# Substitutions in an antibody Fv directed at a Streptomyces helix-turn-helix protein

The target is a helix-turn-helix domain-containing protein from Streptomyces. The site spans several helices and nearby loops, mixing charged and nonpolar side chains.

Target sequence: MPQGDKRSRRPVGYVLEGTWPGAVLDDHHGARVAQEVAARLRKVVDANGWSMVEVARRTGIDRLTVTRVLAGEVWPDLLTIATLEKTLDVDLWPGREPGNPPR

Starting Fv: VH: QVQLVQSGAEVKKPGSSVKVSCKASGGSFSSNIFSWVRQAPGQGLEYLGEVLPTSGITNYNKKFKGRVTITADKSTSTAYMELSSLRSEDTAVYYCARDTDPIYPYEPAELYWGQGTMVTVSS VL: DVVMTQSPLSLPVTLGQPASISCRSSQSFQDIYGNYNLNWFQQRPGQSPRRLIYKASNRESGVPDRFSGSGSGTDFTLKISRVEAEDVGVYYCMQSGPDSDTFGQGTKLEIK

This is the structural model for those sequences.
């Protein structure tokens, strides 16, 4: 039973089971897109061994925003996604069908 | 009202470790970034690192990376900073701080500080 | 790393007069929105720091309007339009840009 949600629910607020970003989410398309962006970003960050400062240095996005995107604590906007994709040379946006394997 | 209450003062020997706690009350613990800053006597402020409790994601000032470990316990709404291999120059007041994201129009940007914890390292 | 340099380091001011504190970064830290995550802190004697200004020019809740921040590029300024007795303390700038957080050395404001 909701406790009167007067504030914007963040993507991680849609988790039903498990641990973000690999969790099972409530039926919410935007949250599933945010989940996939976070999962893909974590994969490229882990593959390169980057700290949040290093991601920030490469992208121009502050480390706290990168941290929040990865944690599902913010809805990433178009500028953030586009910048991450261009500067990290990676596809983060899943299109219409979140959950497809990254390319 | 948001409050950050830190653990009490500590006197430590060189080479030992110290773990300072920062208990938050009021507001959300899990969604906010908790930072640690220190101030040696008569000196300026120095950033140590931060944690986001929901993910455990941390960042450390590279000057201290390897000696600083920052954690959070969501069940007790408490952030921790542990500094190992203590030296006399680590004598300082250690502060925790909590930064909230502004949520327009309902929550302004606010940064709250704990009262500080004096850590004295002497032989 | 971005180095933050404050001037002056000591600032004696007559009550009721304006004060101005400069903060210069070793490089630009502008974010993708064109903003600077440049903060100003006040530390009164014996107290924890308190944020006055965030994102270069935005006043924190509860901060009197005699405090204002401005600047861009590598040069930033904190102004106090009319110094009051309770303004005594040390003022720090801090950048929170793409790099780690870094503080300036501090500016000690005193009433003369």
């Amino acid at each position: 039973m909701p406790q009167g949600d007067k504030r914007s629910r963040r993507p991680v607020g849609y988790v039903l089971e498990g641990t973000w970003p690999g969790a099972v989410l409530d039926d919410h398309h935007g949250a599933r897109v945010a989940q996939e962006v976070a999962a893909r970003l974590r994969k490229v960050v882990d593959a390169n061994g980057w700290s949040m400062v290093e991601v920030a240095r490469r992208t121009g996005i502050d480390r706290l925003t990168v941290t929040r995107v990865l944690a599902g604590e913010v809805w990433p906007d178009l500028l953030t996604i586009a910048t991450l994709e261009k500067t990290l040379d990676v596809d983060l946006w899943p299109g219409r069908e979140p959950g497809n394997p990254p390319r | 009202q948001v409050q950050l209450v830190q653990s009490g003062a500590e006197v430590k020997k060189p080479g030992s470790s110290v773990k300072v706690s920062c208990k938050a009350s009021g507001g959300s613990f899990s969604s906010n970034i908790f930072s640690w800053v220190r101030q040696a006597p008569g000196q300026g402020l120095e950033y140590l690192g931060e944690v986001l409790p929901t993910s455990g994601i941390t960042n450390y000032n590279k000057k201290f990376k390897g000696r600083v470990t920052i954690t959070a316990d969501k069940s007790t709404s408490t952030a921790y900073m542990e500094l190992s291999s203590l030296r006399s120059e680590d004598t300082a007041v250690y502060y925790c701080a909590r930064d909230t994201d502004p949520i327009y129009p309902y929550e302004p940007a606010e940064l709250y500080w704990g009262q500080g914890t004096m850590v004295t390292v002497s032989s | 790393d971005v180095v933050m340099t404050q001037s002056p380091l000591s600032l004696p001011v007559t009550l009721g007069q304006p004060a101005s504190i400069s903060c210069r970064s070793s490089q630009s830290f502008q974010d993708i929105y064109g903003n600077y995550n440049l903060n100003w802190f006040q530390q009164r004697p014996g107290q924890s720091p308190r944020r006055l200004i965030y994102k270069a020019s935005n006043r924190e809740s509860g901060v009197p309007d005699r405090f204002s921040g401005s600047g861009s590029g590598t040069d930033f300024t904190l102004k106090i339009s009319r110094v009051e007795a309770e303004d005594v303390g040390v003022y720090y700038c801090m950048q929170s840009g793409p790099d780690s957080d870094t503080f300036g050395q501090g500016t000690k404001l005193e009433i003369k």

Numbering is sequential along each chain; antibody residues are marked VH or VL, and unprefixed residues belong to the target. All structures and outcomes are computed rather than measured, and real binding may differ. Each mutant is built on and compared with the template, the best design so far.

In the starting model, VH I33, VH L52 and VH I57 cover target L64, T67 and M52, while VH E50 and VL D101 form salt bridges with R63. VL I32 and VL Y33 lie against the surface around L79.

## 1. VH S31I

The Fv bearing VH S31I is predicted to engage the target far less tightly than the template does. The CDR-H1 serine grazes R10 and E73, but the mutant cannot be placed reliably on the target. A bulky nonpolar group may suit these charged neighbours poorly. Serine is retained.

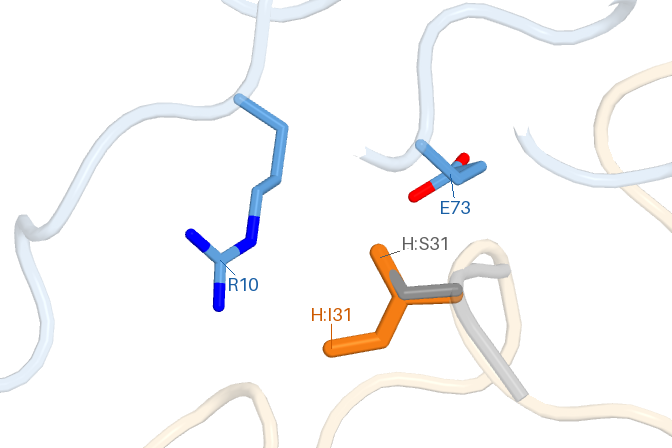
VH S31I beside target R10 and E73, with the old side chain gray, the new one orange and target residues blue. Each close-up shows one of several predicted models, with close polar atoms joined by dashes; some don't hold up in repeat predictions, and the text doesn't count them.

## 2. VH S31D

Introducing VH S31D is expected to lower binding sharply. Again, no trustworthy complex emerges, so the new contacts are unknown. Since both a nonpolar and an acidic replacement fare badly, serine's small size may be what matters near R10 and E73. The template stands.

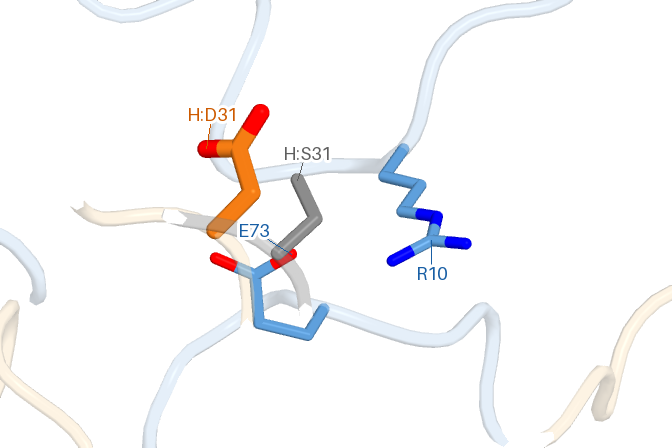
VH S31D with target R10 and E73.

## 3. VH I103F

Incorporating VH I103F leaves predicted affinity about the same. In CDR-H3, isoleucine brushes R7 and phenylalanine brushes T65, so the larger ring apparently finds little to grip. New contacts of VH Y104 with R10 and VH Y106 with R7 bring no net benefit, and the substitution is dropped.

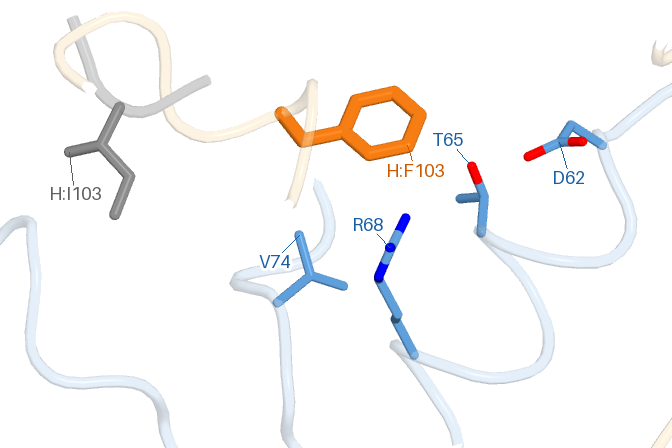
VH I103F with target D62, T65, R68 and V74, the old binder superimposed on the new pose.

## 4. VL D31N

VL D31N rates as a gain in predicted binding. The CDR-L1 aspartate only skims G60, whereas asparagine rests against D62 and hydrogen-bonds to it. A neutral amide can donate a hydrogen bond where a carboxylate would be repelled, which probably explains the gain. VL I32 also acquires a main-chain hydrogen bond with G60, although VL Y33 lets go of D77. This mutant becomes the template.

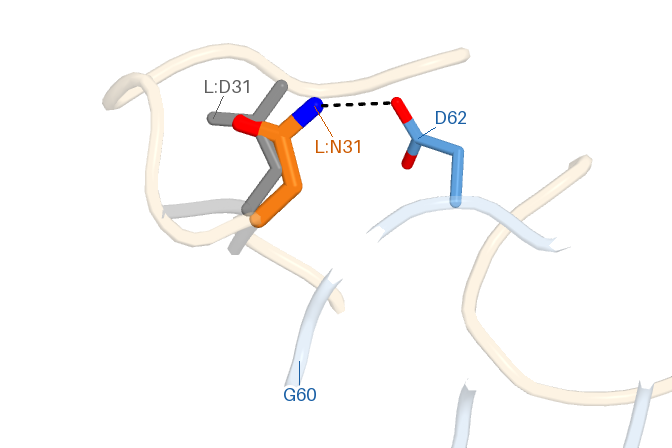
VL D31N with target G60 and D62.

## 5. VL N31Q and VL D99E

The Fv bearing VL N31Q and VL D99E is modelled to bind less tightly than the template. Glutamine still touches D62 but lacks the hydrogen bond. In CDR-L3, glutamate trades the R57 salt bridge for contact with V53, keeping the backbone bond to R63. The hydrogen bonds from VL I32 to G60 and VL N37 to D62 disappear, while VL Y33 regains D77. Longer side chains may upset the polar geometry, but neither substitution can be blamed alone. Both are discarded.

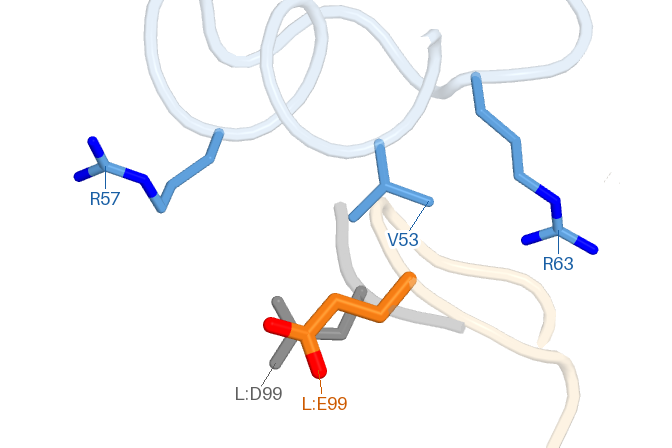
VL D99E with target V53, R57 and R63.

## 6. VL I32L

Introducing VL I32L lowers computed binding. Leucine preserves this CDR-L1 position's contacts with I61, L79 and T83 and its main-chain bond with G60, but no longer nestles against that glycine. Isoleucine's branching seems to fit better, and a salt bridge gained between VH D101 and R10 does not compensate. Isoleucine stays.

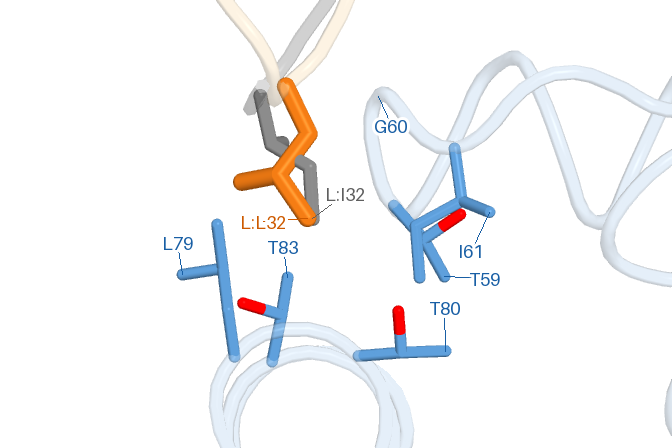
VL I32L with target G60, I61, L79 and T83.

## 7. VH T58Y and VH I103L

Incorporating VH T58Y and VH I103L is predicted to boost affinity. In CDR-H2, tyrosine scarcely reaches M52, like threonine before it. In CDR-H3, leucine settles against V74, where isoleucine merely grazed R10, and VH D99 gains a salt bridge with R68. The contacts suggest better seating of CDR-H3, though the two contributions are not separated. Both substitutions enter the template.

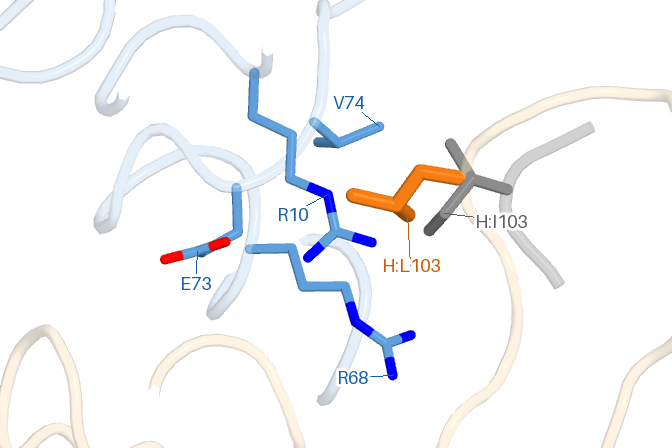
VH I103L with target R10, R68, E73 and V74.

## 8. VH I57L

VH I57L counts as a loss in predicted binding. The CDR-H2 isoleucine spans M52, T67 and L70, while leucine gives up M52. Moving the branch point likely leaves this largely nonpolar patch less well covered. The template is unchanged.

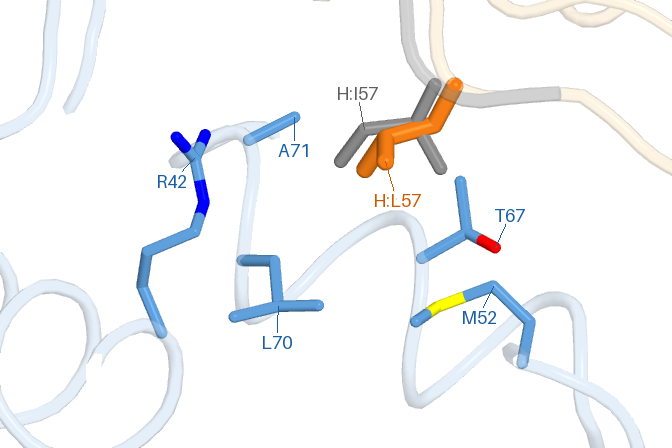
VH I57L with target M52, T67 and L70.

## 9. VH I33Y

The Fv bearing VH I33Y is expected to engage the target much less tightly than the template does. Tyrosine keeps the CDR-H1 contacts with L64 and R68 and adds T67, while VH N59 loses touch with R63. These changes do not readily explain so large a drop, although the ring may crowd the interface. The mutant is set aside.

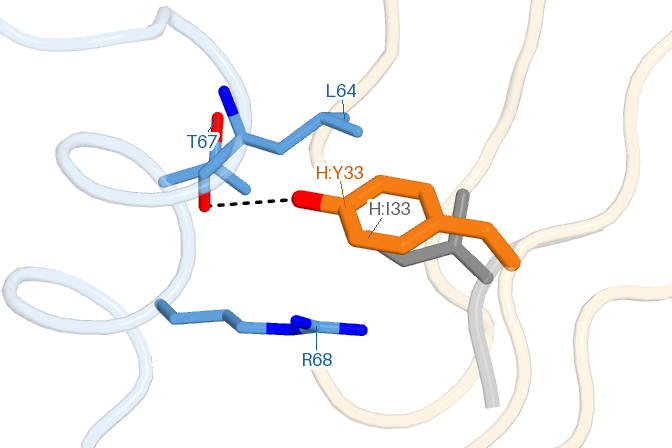
VH I33Y with target L64, T67 and R68.

## 10. VL D99N

Introducing VL D99N leaves predicted binding intact. In the current template, this aspartate bonds to R63 through its backbone and shows no salt bridge with R57. Asparagine keeps that backbone bond, suggesting the charge is dispensable. With no advantage, it is not adopted.

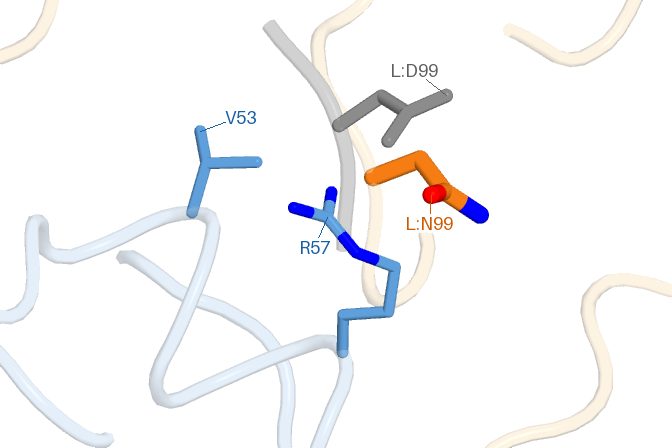
VL D99N with target V53 and R57.

## 11. VH D99E and VL N37F

Incorporating VH D99E and VL N37F reduces modelled affinity. The longer CDR-H3 acid loses the R68 salt bridge and only skims L64 and R68. In CDR-L1, phenylalanine lies against D62 but cannot replace asparagine's hydrogen bond, and VL N31 loses its packing there. VH Y106 gains contacts with V74 and the W75 backbone, as does VL Y33 with I61. Either lost polar interaction could underlie the decline, and neither substitution is kept.

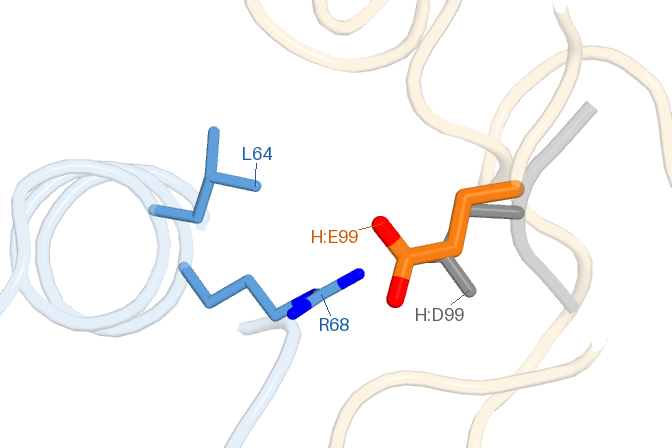
VH D99E with target L64 and R68.

## 12. VL D99Y

VL D99Y rates as neutral for predicted binding. The backbone hydrogen bond to R63 gives way to glancing contact with R57 and R63. Together with the asparagine mutant, this suggests a tolerant position. The template keeps aspartate.

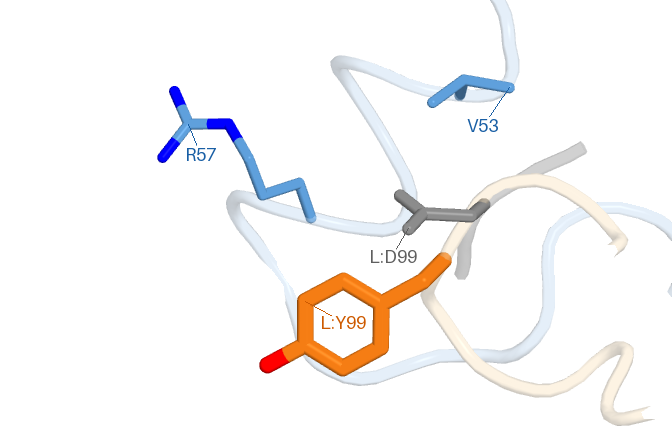
VL D99Y with target V53 and R57.

## 13. VL Y33D and VL N37D

The Fv bearing VL Y33D and VL N37D is computed to bind far less tightly than the template. Removing the tyrosine sacrifices the T80 hydrogen bond and most contact with L79, while VL D37 faces D62 with a like charge instead of a hydrogen bond. VL N31 also disengages from D62, and VL I32 loses its G60 bond. Hydrogen bonds gained by VH Y47 to R63 and the VH D101 backbone to R10 do not offset this. Lost packing and repulsion plausibly loosen CDR-L1, and the pair is rejected.

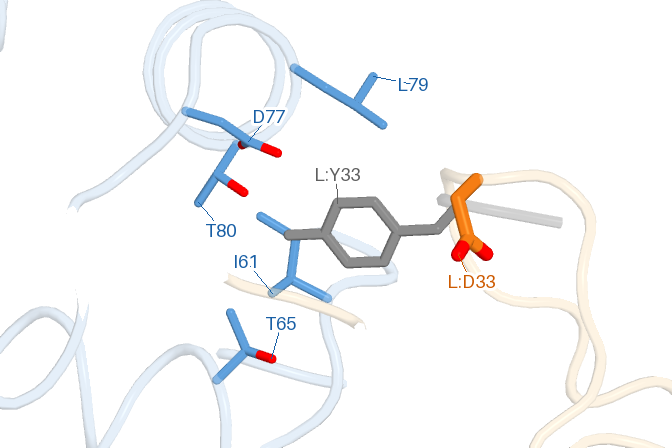
VL Y33D with target D77, L79 and T80.

## 14. VH Y106D

Introducing VH Y106D is predicted to raise binding. The CDR-H3 tyrosine hardly contacts G4, while aspartate sits near the like-charged D62, which loses its hydrogen bond with VL N37. These local changes do not explain the improvement. It may arise elsewhere: VH L103 forms a main-chain hydrogen bond with W75, VH Y104 leans on that tryptophan, and VL Y33 bonds to D77. The mutant becomes the template.

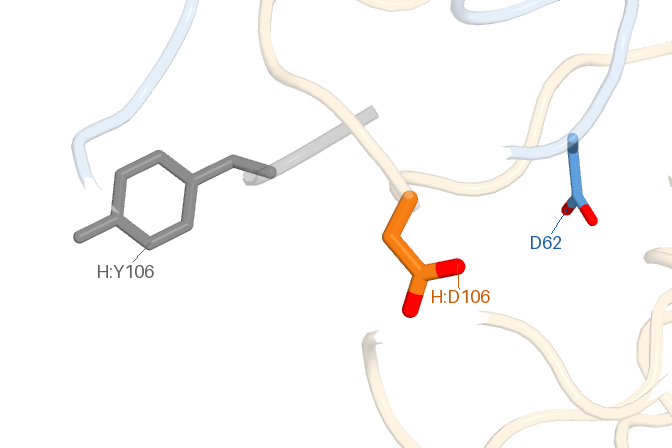
VH Y106D with target D62, the old binder superimposed on the new pose.

## 15. VH D99Q and VL S100Q

Incorporating VH D99Q and VL S100Q is not expected to alter affinity appreciably. VH Q99 replaces the R68 salt bridge with a hydrogen bond, which may suffice. In CDR-L3, VL Q100 stays at the fringe of V53 and R63, as serine does. VH S31 gains contact with R10 and VL P98 loses R57. Neither substitution is carried forward.

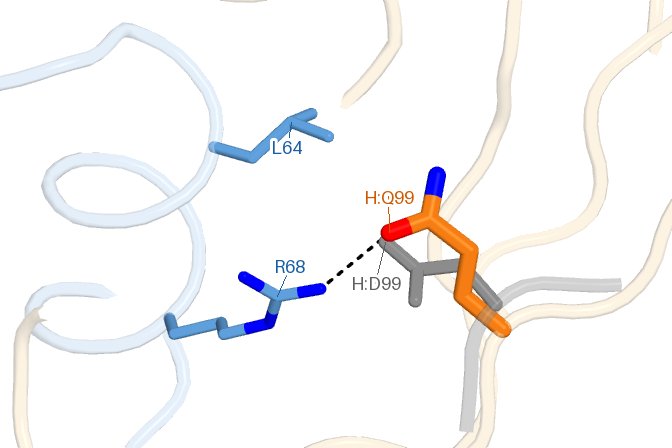
VH D99Q with target L64 and R68.

## 16. VH D101N

VH D101N counts as neutral for modelled binding. This CDR-H3 position keeps its backbone bond to R10, and its R68 salt bridge becomes a hydrogen bond with close packing. Relief of repulsion from E73 may balance the lost ion pair. The template stands.

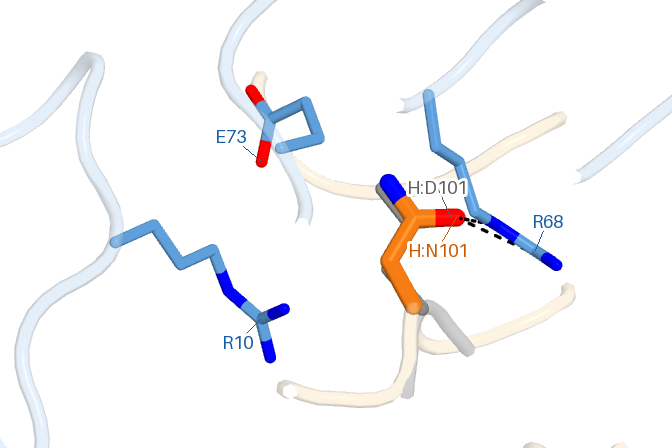
VH D101N with target R10, R68 and E73.

## The best design and what the target favors

The best design is mutant 14, carrying VL D31N, VH T58Y, VH I103L and VH Y106D. It is predicted to bind far better than the starting Fv.

Final Fv: VH: QVQLVQSGAEVKKPGSSVKVSCKASGGSFSSNIFSWVRQAPGQGLEYLGEVLPTSGIYNYNKKFKGRVTITADKSTSTAYMELSSLRSEDTAVYYCARDTDPLYPDEPAELYWGQGTMVTVSS VL: DVVMTQSPLSLPVTLGQPASISCRSSQSFQNIYGNYNLNWFQQRPGQSPRRLIYKASNRESGVPDRFSGSGSGTDFTLKISRVEAEDVGVYYCMQSGPDSDTFGQGTKLEIK

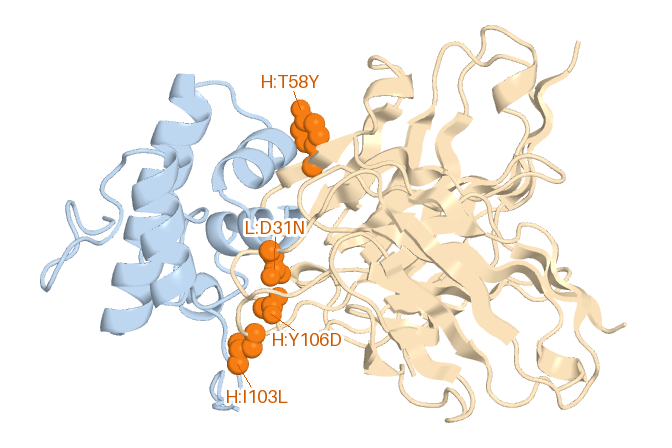
The final complex, with the target pale blue, the Fv pale orange and side chains differing from the start as orange spheres.

The predictions favor closely fitted aliphatic side chains on the nonpolar patches: VL I32 against G60, I61 and L79, VH I57 across M52 and L70, and VH I33 on L64. They also favor CDR-H3 lying along V74 and W75, as it does with VH L103 and VH D106 present.

The charged residues appear to want polar partners. Asparagine at VL 31 suits D62, a small serine at VH 31 suits E73, and R68 accepts aspartate or an amide at VH 99 and VH 101. VH E50 and VL D101 pair with R63, though neither is varied. VL 99 is comparatively permissive.

The predictions disfavor enlarging VH S31 or VH I33, and exchanging VL I32 or VH I57 for leucine. Less certainly, because the evidence comes from paired substitutions, they disfavor lengthening VL N31, glutamate at VH 99, phenylalanine at VL 37, and acids at VL 33 and VL 37 near the target's D77 and D62.